Recognition of an Actinomycete Antitoxin Protein by a Helical Minibinder

A tryptophan on one of the target's helices is the landmark of this site, with histidines, small nonpolar side chains and charged loops around it. The target is an antitoxin Xre/MbcA/ParS-like toxin-binding domain-containing protein from Actinomycetes, possibly a single domain of it.

Target sequence: MKDRIDLVVEGFRDGLDSLQGYLKELPQGDEYTTGFEAAHAALAPIAWSHAVGAKINTGEARKALGGVTRQALAKRVENGSLLGLPGRGTTYYPSWQFDFRRNEIRPAVKRLLRVFKSYDEYDPFMIASWMTEPNADLDQARPADLIENEEEVDQLIKVATATVRRWSS

Starting binder, 75 residues: MSPIVEILLLKLPYVKKAVREGGDTKELIKILKELKREFEDALEEVDEDDEEDIWMLKFGIRKTSVMIDELEEEL

Co-folded model of the target and the binder:
């Protein structure tokens, strides 16, 4: 059984091998730095995906809501109806918050965020991490998968409340 | 995000998987305490202007702390 990092390395090596002929035609350069930066760019999204799950940037979030202004988006973060993850030069938004078919933020998000804001060391990355991980109190379901079903929201809020109490103790 | 922060964050999913699969609780706690220390050491050295790195290191510390507490309740 191969470890997940080993699989990533294997795929990267195979990809480079497939490009060998084209690479020989390129001008000489700093191949070590190029390789280092390419590996970093390939692995950074994987590290982010495992830490906080799927997310969209500000432009994508505006489109998801039918073309709202940046100010309208920021207002929703400020009033607790949308979770924003601070990033370099932009804000990222976990994807599970959006009903892409209706161009709106799921109403359950505000209920959920109210629970987590009672936690003294509020950390939006802890919320995103919790939402994307299989949860024993939810029969190994991911909270992000449950929030899209209105009938599951009450149970999700109950589990989130218990979780915050454990984090606060 | 700096390479050291990315490397530390990549270790978390690996440890989470081991916990779900029923690894040795005492050994997992030891691994998590070592990882938490690495996040703490990195936070002490991080540039104050690197907001993203600071958020991620604090997240790593909080996440490992919660995982350690949960495992210790099993003992």
């Amino acid at each position: 059984m191969k470890d997940r990092i080993d699989l990533v390395v294997e795929g990267f090596r195979d990809g480079l091998d497939s490009l060998q002929g084209y690479l020989k035609e390129l001008p000489q350069g700093d191949e070590y730095t190029t390789g280092f930066e390419a590996a970093h760019a390939a692995l950074a999204p994987i590290a982010w995906s495992h830490a906080v799950g799927a997310k969209i940037n500000t432009g994508e979030a505006r489109k998801a809501l039918g073309g709202v202004t940046r100010q309208a988006l920021a207002k929703r973060v400020e009033n607790g109806s949308l979770l924003g993850l601070p990033g370099r030069g932009t804000t990222y938004y976990p994807s599970w918050q959006f009903d892409f078919r209706r161009n709106e933020i799921r109403p359950a998000v505000k209920r959920l965020l109210r629970v987590f804001k009672s936690y003294d060391e509020y950390d939006p990355f802890m919320i995103a991490s919790w939402m994307t991980e299989p949860n024993a109190d939810l029969d190994q379901a991911r909270p992000a998968d449950l929030i899209e079903n209105e009938e599951e929201v009450d149970q999700l809020i109950k589990v989130a409340t218990a979780t915050v109490r454990r984090w606060s103790s | 995000m700096s390479p050291i922060v990315e490397i530390l964050l990549l270790k978390l999913p690996y440890v989470k998987k081991a916990v779900r699969e029923g690894g040795d609780t005492k050994e997992l706690i030891k691994i998590l305490k070592e990882l938490k220390r690495e996040f703490e050491d990195a936070l002490e050295e991080v540039d104050e202007d690197d907001e993203e790195d600071i958020w991620m290191l604090k997240f790593g510390i909080r996440k490992t702390s919660v995982m350690i507490d949960e495992l210790e309740e099993e003992l």

The binder's first helix lies along target H40, A44, A47 and H50, while its third meets target W48, F125, M126 and W167. All structures here are generated by a model, and all effects on binding are predicted from them rather than measured. Each round mutates the current lead, the best design so far, and is judged against it. Residues belong to the binder unless marked as the target's.

Round 1. P13L replaces a first-helix proline resting on target H50, and D69K replaces a third-helix aspartate with no lasting partner. The pair is superior by the score and becomes the current lead. L13 meets target A47, and K69 hydrogen-bonds to the backbone of target R166 and S169. A more regular helix, a new polar anchor or both could be responsible.

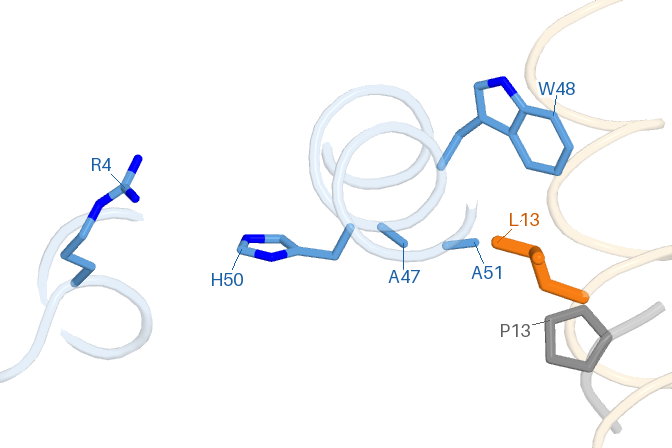
P13L beside target A47, W48 and H50, with the old side chain gray, the new one orange and target residues blue. Dashes in these pictures mark polar contacts in a single prediction; the description keeps to bonds found in a majority of the models.

Round 2. E6T shortens a first-helix glutamate lying against target A44. The mutation is computed to be favorable and is carried forward. T6 hydrogen-bonds to target H40 and nestles against target L43 and A44, while M1 and P3 gain contacts and L9, L10 and L13 lose some. The compact threonine probably lets the start of the helix settle closer.

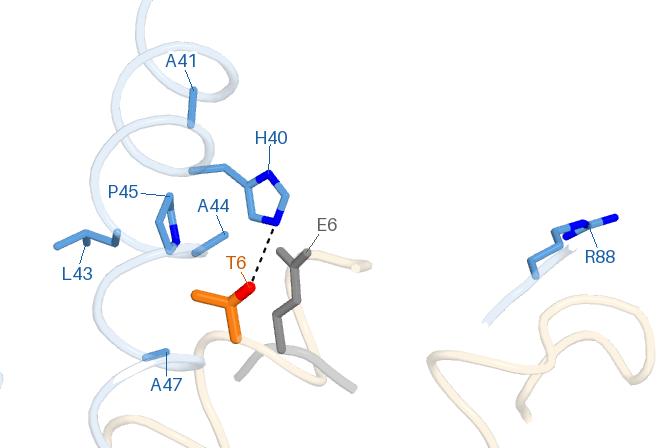
E6T with target H40, L43 and A44.

Round 3. T25P alters a second-helix threonine that stays clear of the target. The score is essentially unchanged, and the current lead stands. Proline finds no partner either, consistent with a position outside the interface.

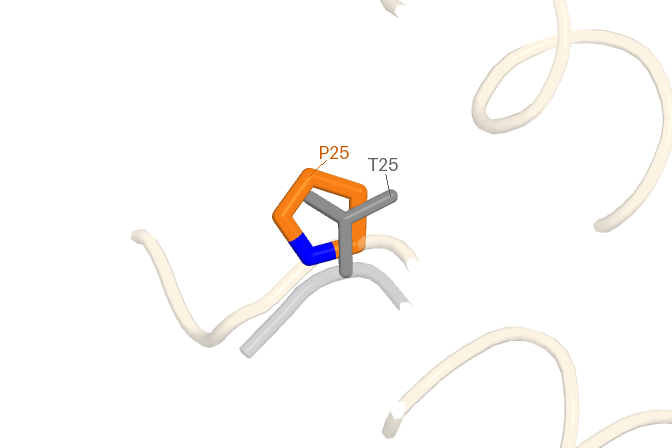
T25P, with no target residue near enough to draw.

Round 4. E52I replaces a third-helix glutamate set against target W48 and G87. By the model, this variant is less likely to bind, and it is dropped. Isoleucine touches target P86 and G87 but leaves the tryptophan. Removing an acid near target R88 may be the cost.

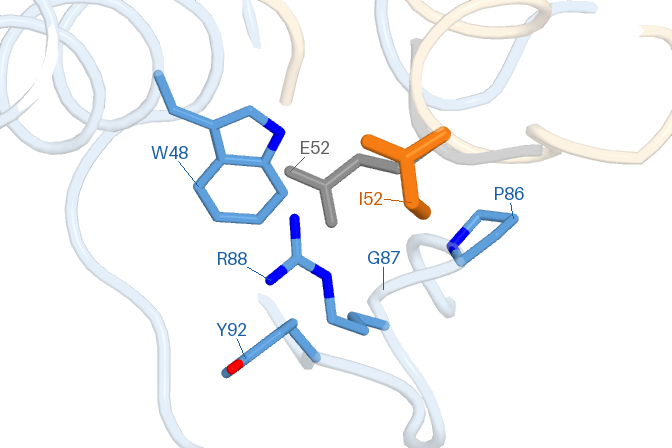
E52I among target W48, P86, G87 and R88.

Round 5. K17D reverses a first-helix charge close to the similarly charged target R4, and M56I changes a third-helix methionine seated on target W48 and F125. The pair is inferior by the score and is set aside. D17 has no stable partner, and I56 still meets both rings, but M1, T6 and K16 lose hydrogen bonds. The branched isoleucine might shift the binder, though its effect cannot be separated from the charge reversal.

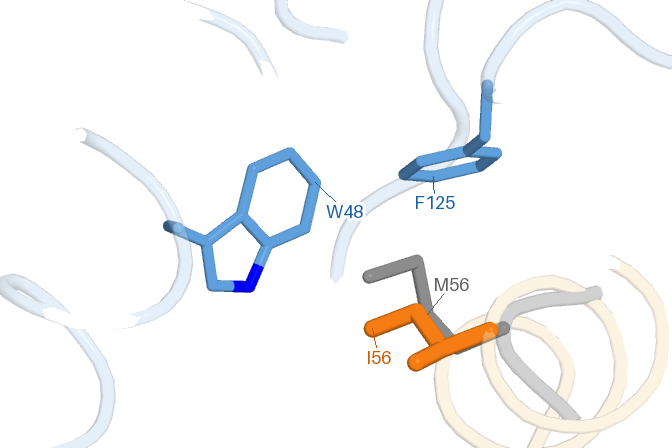
M56I against target W48 and F125.

Round 6. D50N, in a loop, and E51R, in the third helix, alter acids that only graze target R88 and G87, respectively. The computed effect is neutral, so neither is kept. The new side chains remain at the fringe, which may explain the indifference, although E52 now reaches target R88.

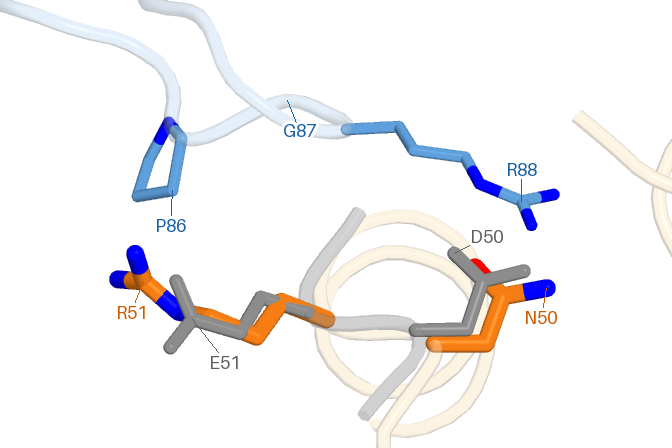
D50N and E51R near target P86, G87 and R88.

Round 7. E52M puts methionine in place of the glutamate on target W48 and G87. It is computed to be unfavorable, and E52 stays. Methionine preserves both contacts, while L9 loses target A51. Since branched and flexible nonpolar replacements both fall short, the carboxylate itself probably matters.

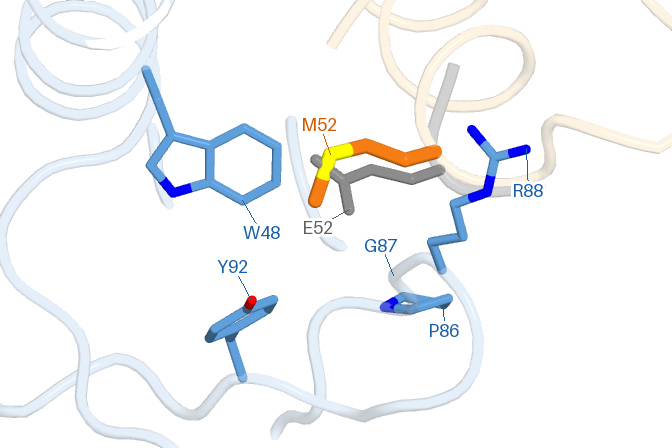
E52M among target W48, G87 and R88.

Round 8. L10F enlarges a first-helix leucine touching target I5, L43 and A47, while D50N neutralizes the acid that skims target R88. The model finds binding about equally likely, and the current lead is retained. F10 trades target I5 for target I46, and N50 has no lasting contact. I7 gains target H40 as M1 and T6 lose their hydrogen bonds to it, so gains and losses may cancel.

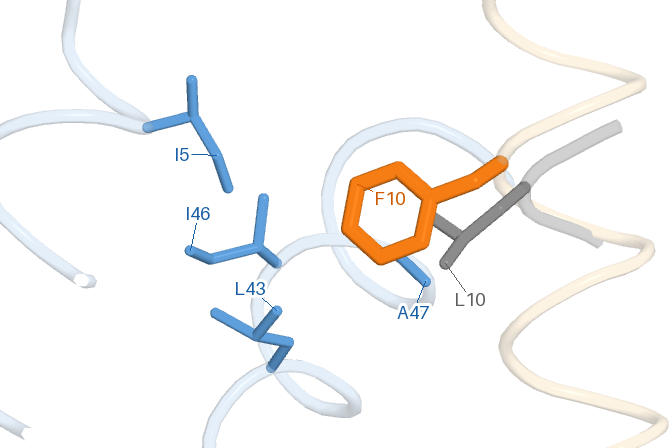
L10F with target I5, L43, I46 and A47.

Round 9. L9M exchanges a first-helix leucine that covers target A47 and A51. The score rates the variant inferior, so leucine remains. Methionine only brushes the alanines, and M56 parts from target W48. Leucine's branched end seems to fill this shallow surface better than a slender chain.

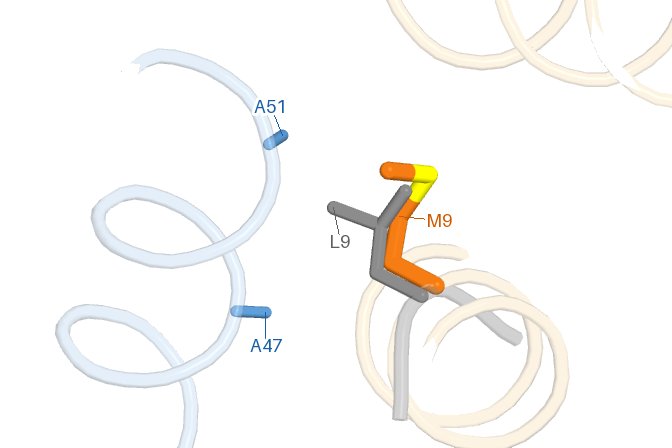
L9M opposite target A47 and A51.

Round 10. T6F replaces the threonine hydrogen-bonded to target H40, and K63R replaces a third-helix lysine that leans on target M126 and pairs with target E133. By the model, the result is far less likely to bind, and it is discarded. R63 keeps the lysine's contacts, whereas F6 keeps the packing but loses the hydrogen bond, and first-helix contacts rearrange. A ring too bulky for this spot is a plausible cause, but neither mutation is tested alone.

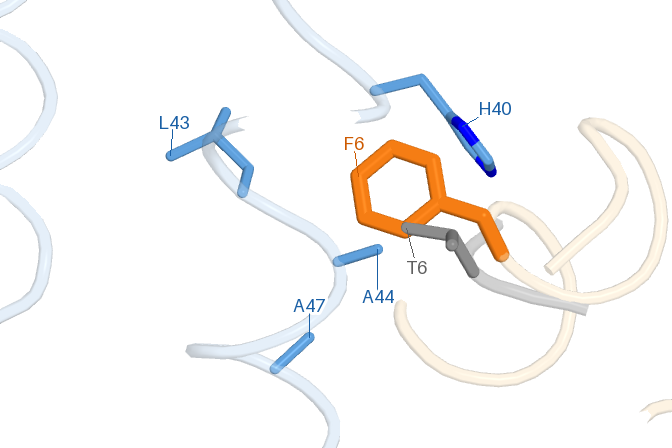
T6F with target H40, L43, A44 and A47.

Round 11. S2Y enlarges a serine in the opening loop that lightly touches target H40. The mutation is computed to be strongly unfavorable and is not kept. Tyrosine makes equally faint contact, and L9 loses target A51. These small changes do not explain so large a penalty.

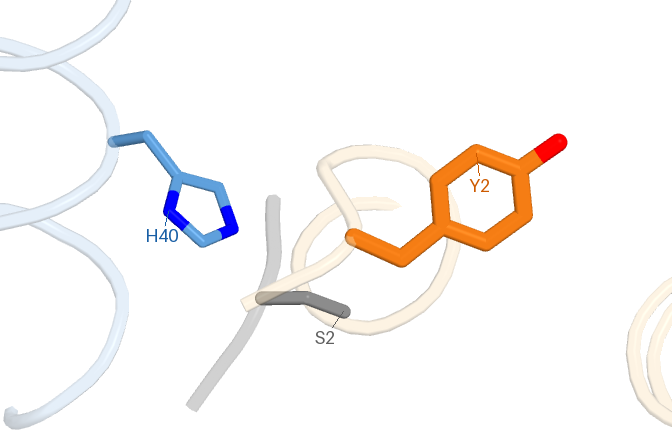
S2Y beside target H40.

Round 12. E21V changes a first-helix glutamate with no regular partner, and K63S shortens the lysine engaging target M126 and E133. This pair is far inferior by the score, and the current lead holds. V21 stays off the target, while S63 loses the salt bridge and scarcely reaches target M126. That loss is the likelier explanation, though valine may contribute.

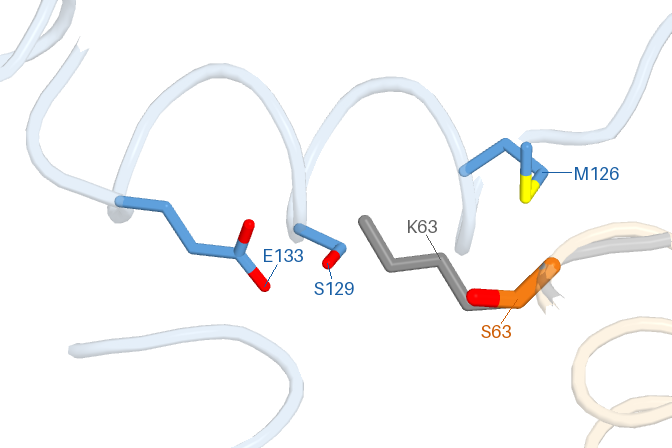
K63S with target M126, S129 and E133.

Round 13. W55G removes a third-helix tryptophan lying across target P86, P124 and F125. The model makes this variant more likely to bind, and it becomes the current lead. Glycine hardly meets target F125, but D53 gains a salt bridge to target R88 and M56 reaches target V52. R62 leaves target D123 and hydrogen-bonds to the backbone of target W167. The large ring may have kept its neighbors from a better fit.

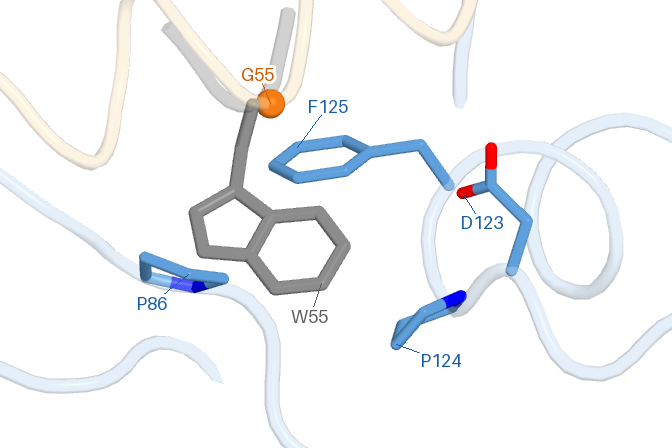
W55G with target P86, D123, P124 and F125.

Round 14. K16S trims a first-helix lysine that hydrogen-bonds to the backbone of target H50 and forms a salt bridge with target E133. The computed effect is unfavorable, so K16 stays. Serine holds neither partner, presumably for lack of both reach and charge.

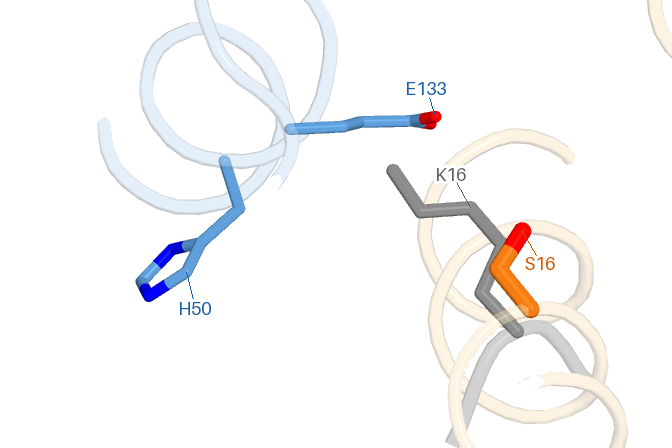
K16S with target H50 and E133.

Round 15. K17D and M56I return on the G55 background, where K17 grazes target M1 and M56 rests on target W48, V52 and F125. The pair again scores as inferior and is dropped. D17 is unengaged, I56 misses target V52, and K16 loses its hydrogen bond to target H50. Methionine's length may matter, but the two mutations remain confounded.

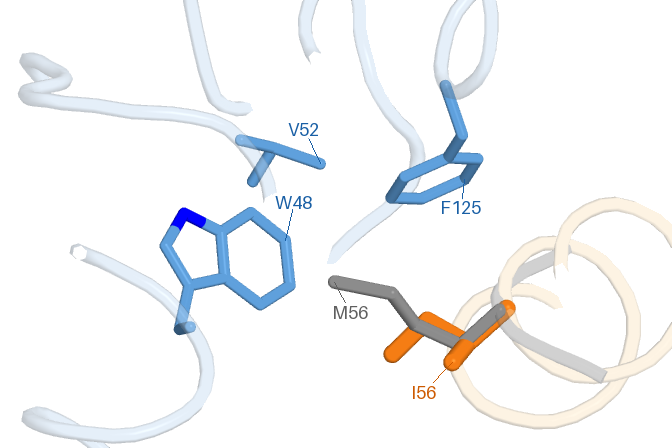
M56I with target W48, V52 and F125.

Round 16. P3V replaces a first-helix proline on target F36 and H40, and L35V shortens a second-helix leucine away from the interface. The score is about level, and neither is adopted. V3 keeps the same partners and V35 has none, suggesting that either small nonpolar residue serves at position 3. New contacts elsewhere, including a salt bridge from K17 to target D3, bring no net gain.

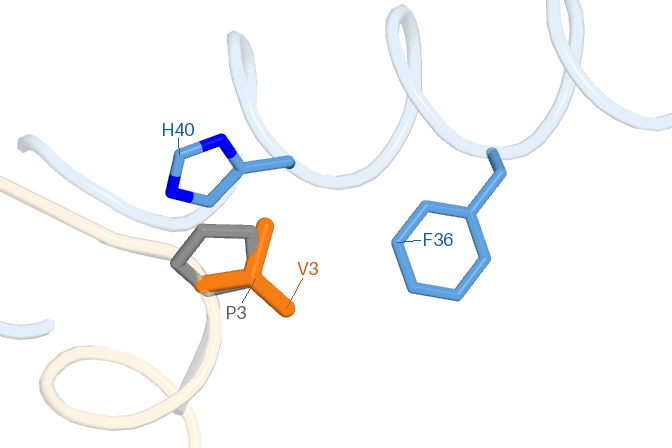
P3V against target F36 and H40.

The best design overall comes from round 13 and carries E6T, P13L, W55G and D69K. It is far superior to the start by the score, and its interface is predicted with confidence.

Final binder: MSPIVTILLLKLLYVKKAVREGGDTKELIKILKELKREFEDALEEVDEDDEEDIGMLKFGIRKTSVMIKELEEEL

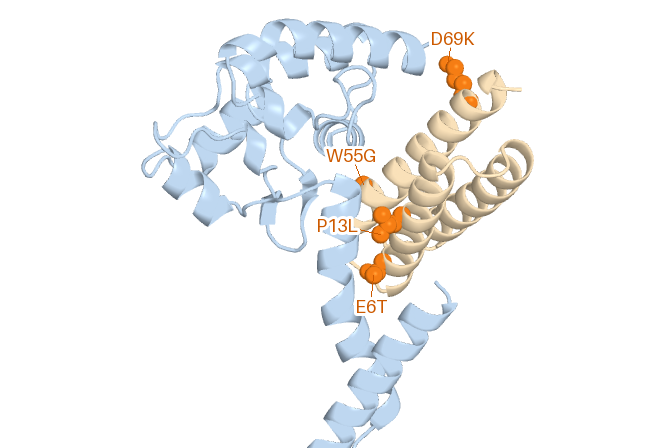
The final complex, with the target pale blue, the binder pale orange and side chains that differ from the start as orange spheres.

Along the first helix, the predictions favor a compact hydrogen-bonding residue at position 6 for target H40, leucine at 9 for target A51, and a long cation at 16 for target H50 and E133. Nonpolar residues at 3, 10 and 13 complete this face, with some latitude at 3 and 10.

Along the third helix, they favor glutamate at 52 near target W48 and R88, and glycine over tryptophan at 55. M56, F59 and V66 cover the target's aromatic residues, while cations at 62 and 63 pair with target E121 and E133. K69 reaches the end of the target chain, though its benefit is seen only together with L13.

The predictions argue against nonpolar replacements at 52, methionine at 9, serine at 16 and especially tyrosine at 2. They also disfavor K17D with M56I and, more strongly, T6F with K63R and E21V with K63S. Overall, the modelled site rewards close-fitting side chains bordered by polar anchors more than it rewards bulk.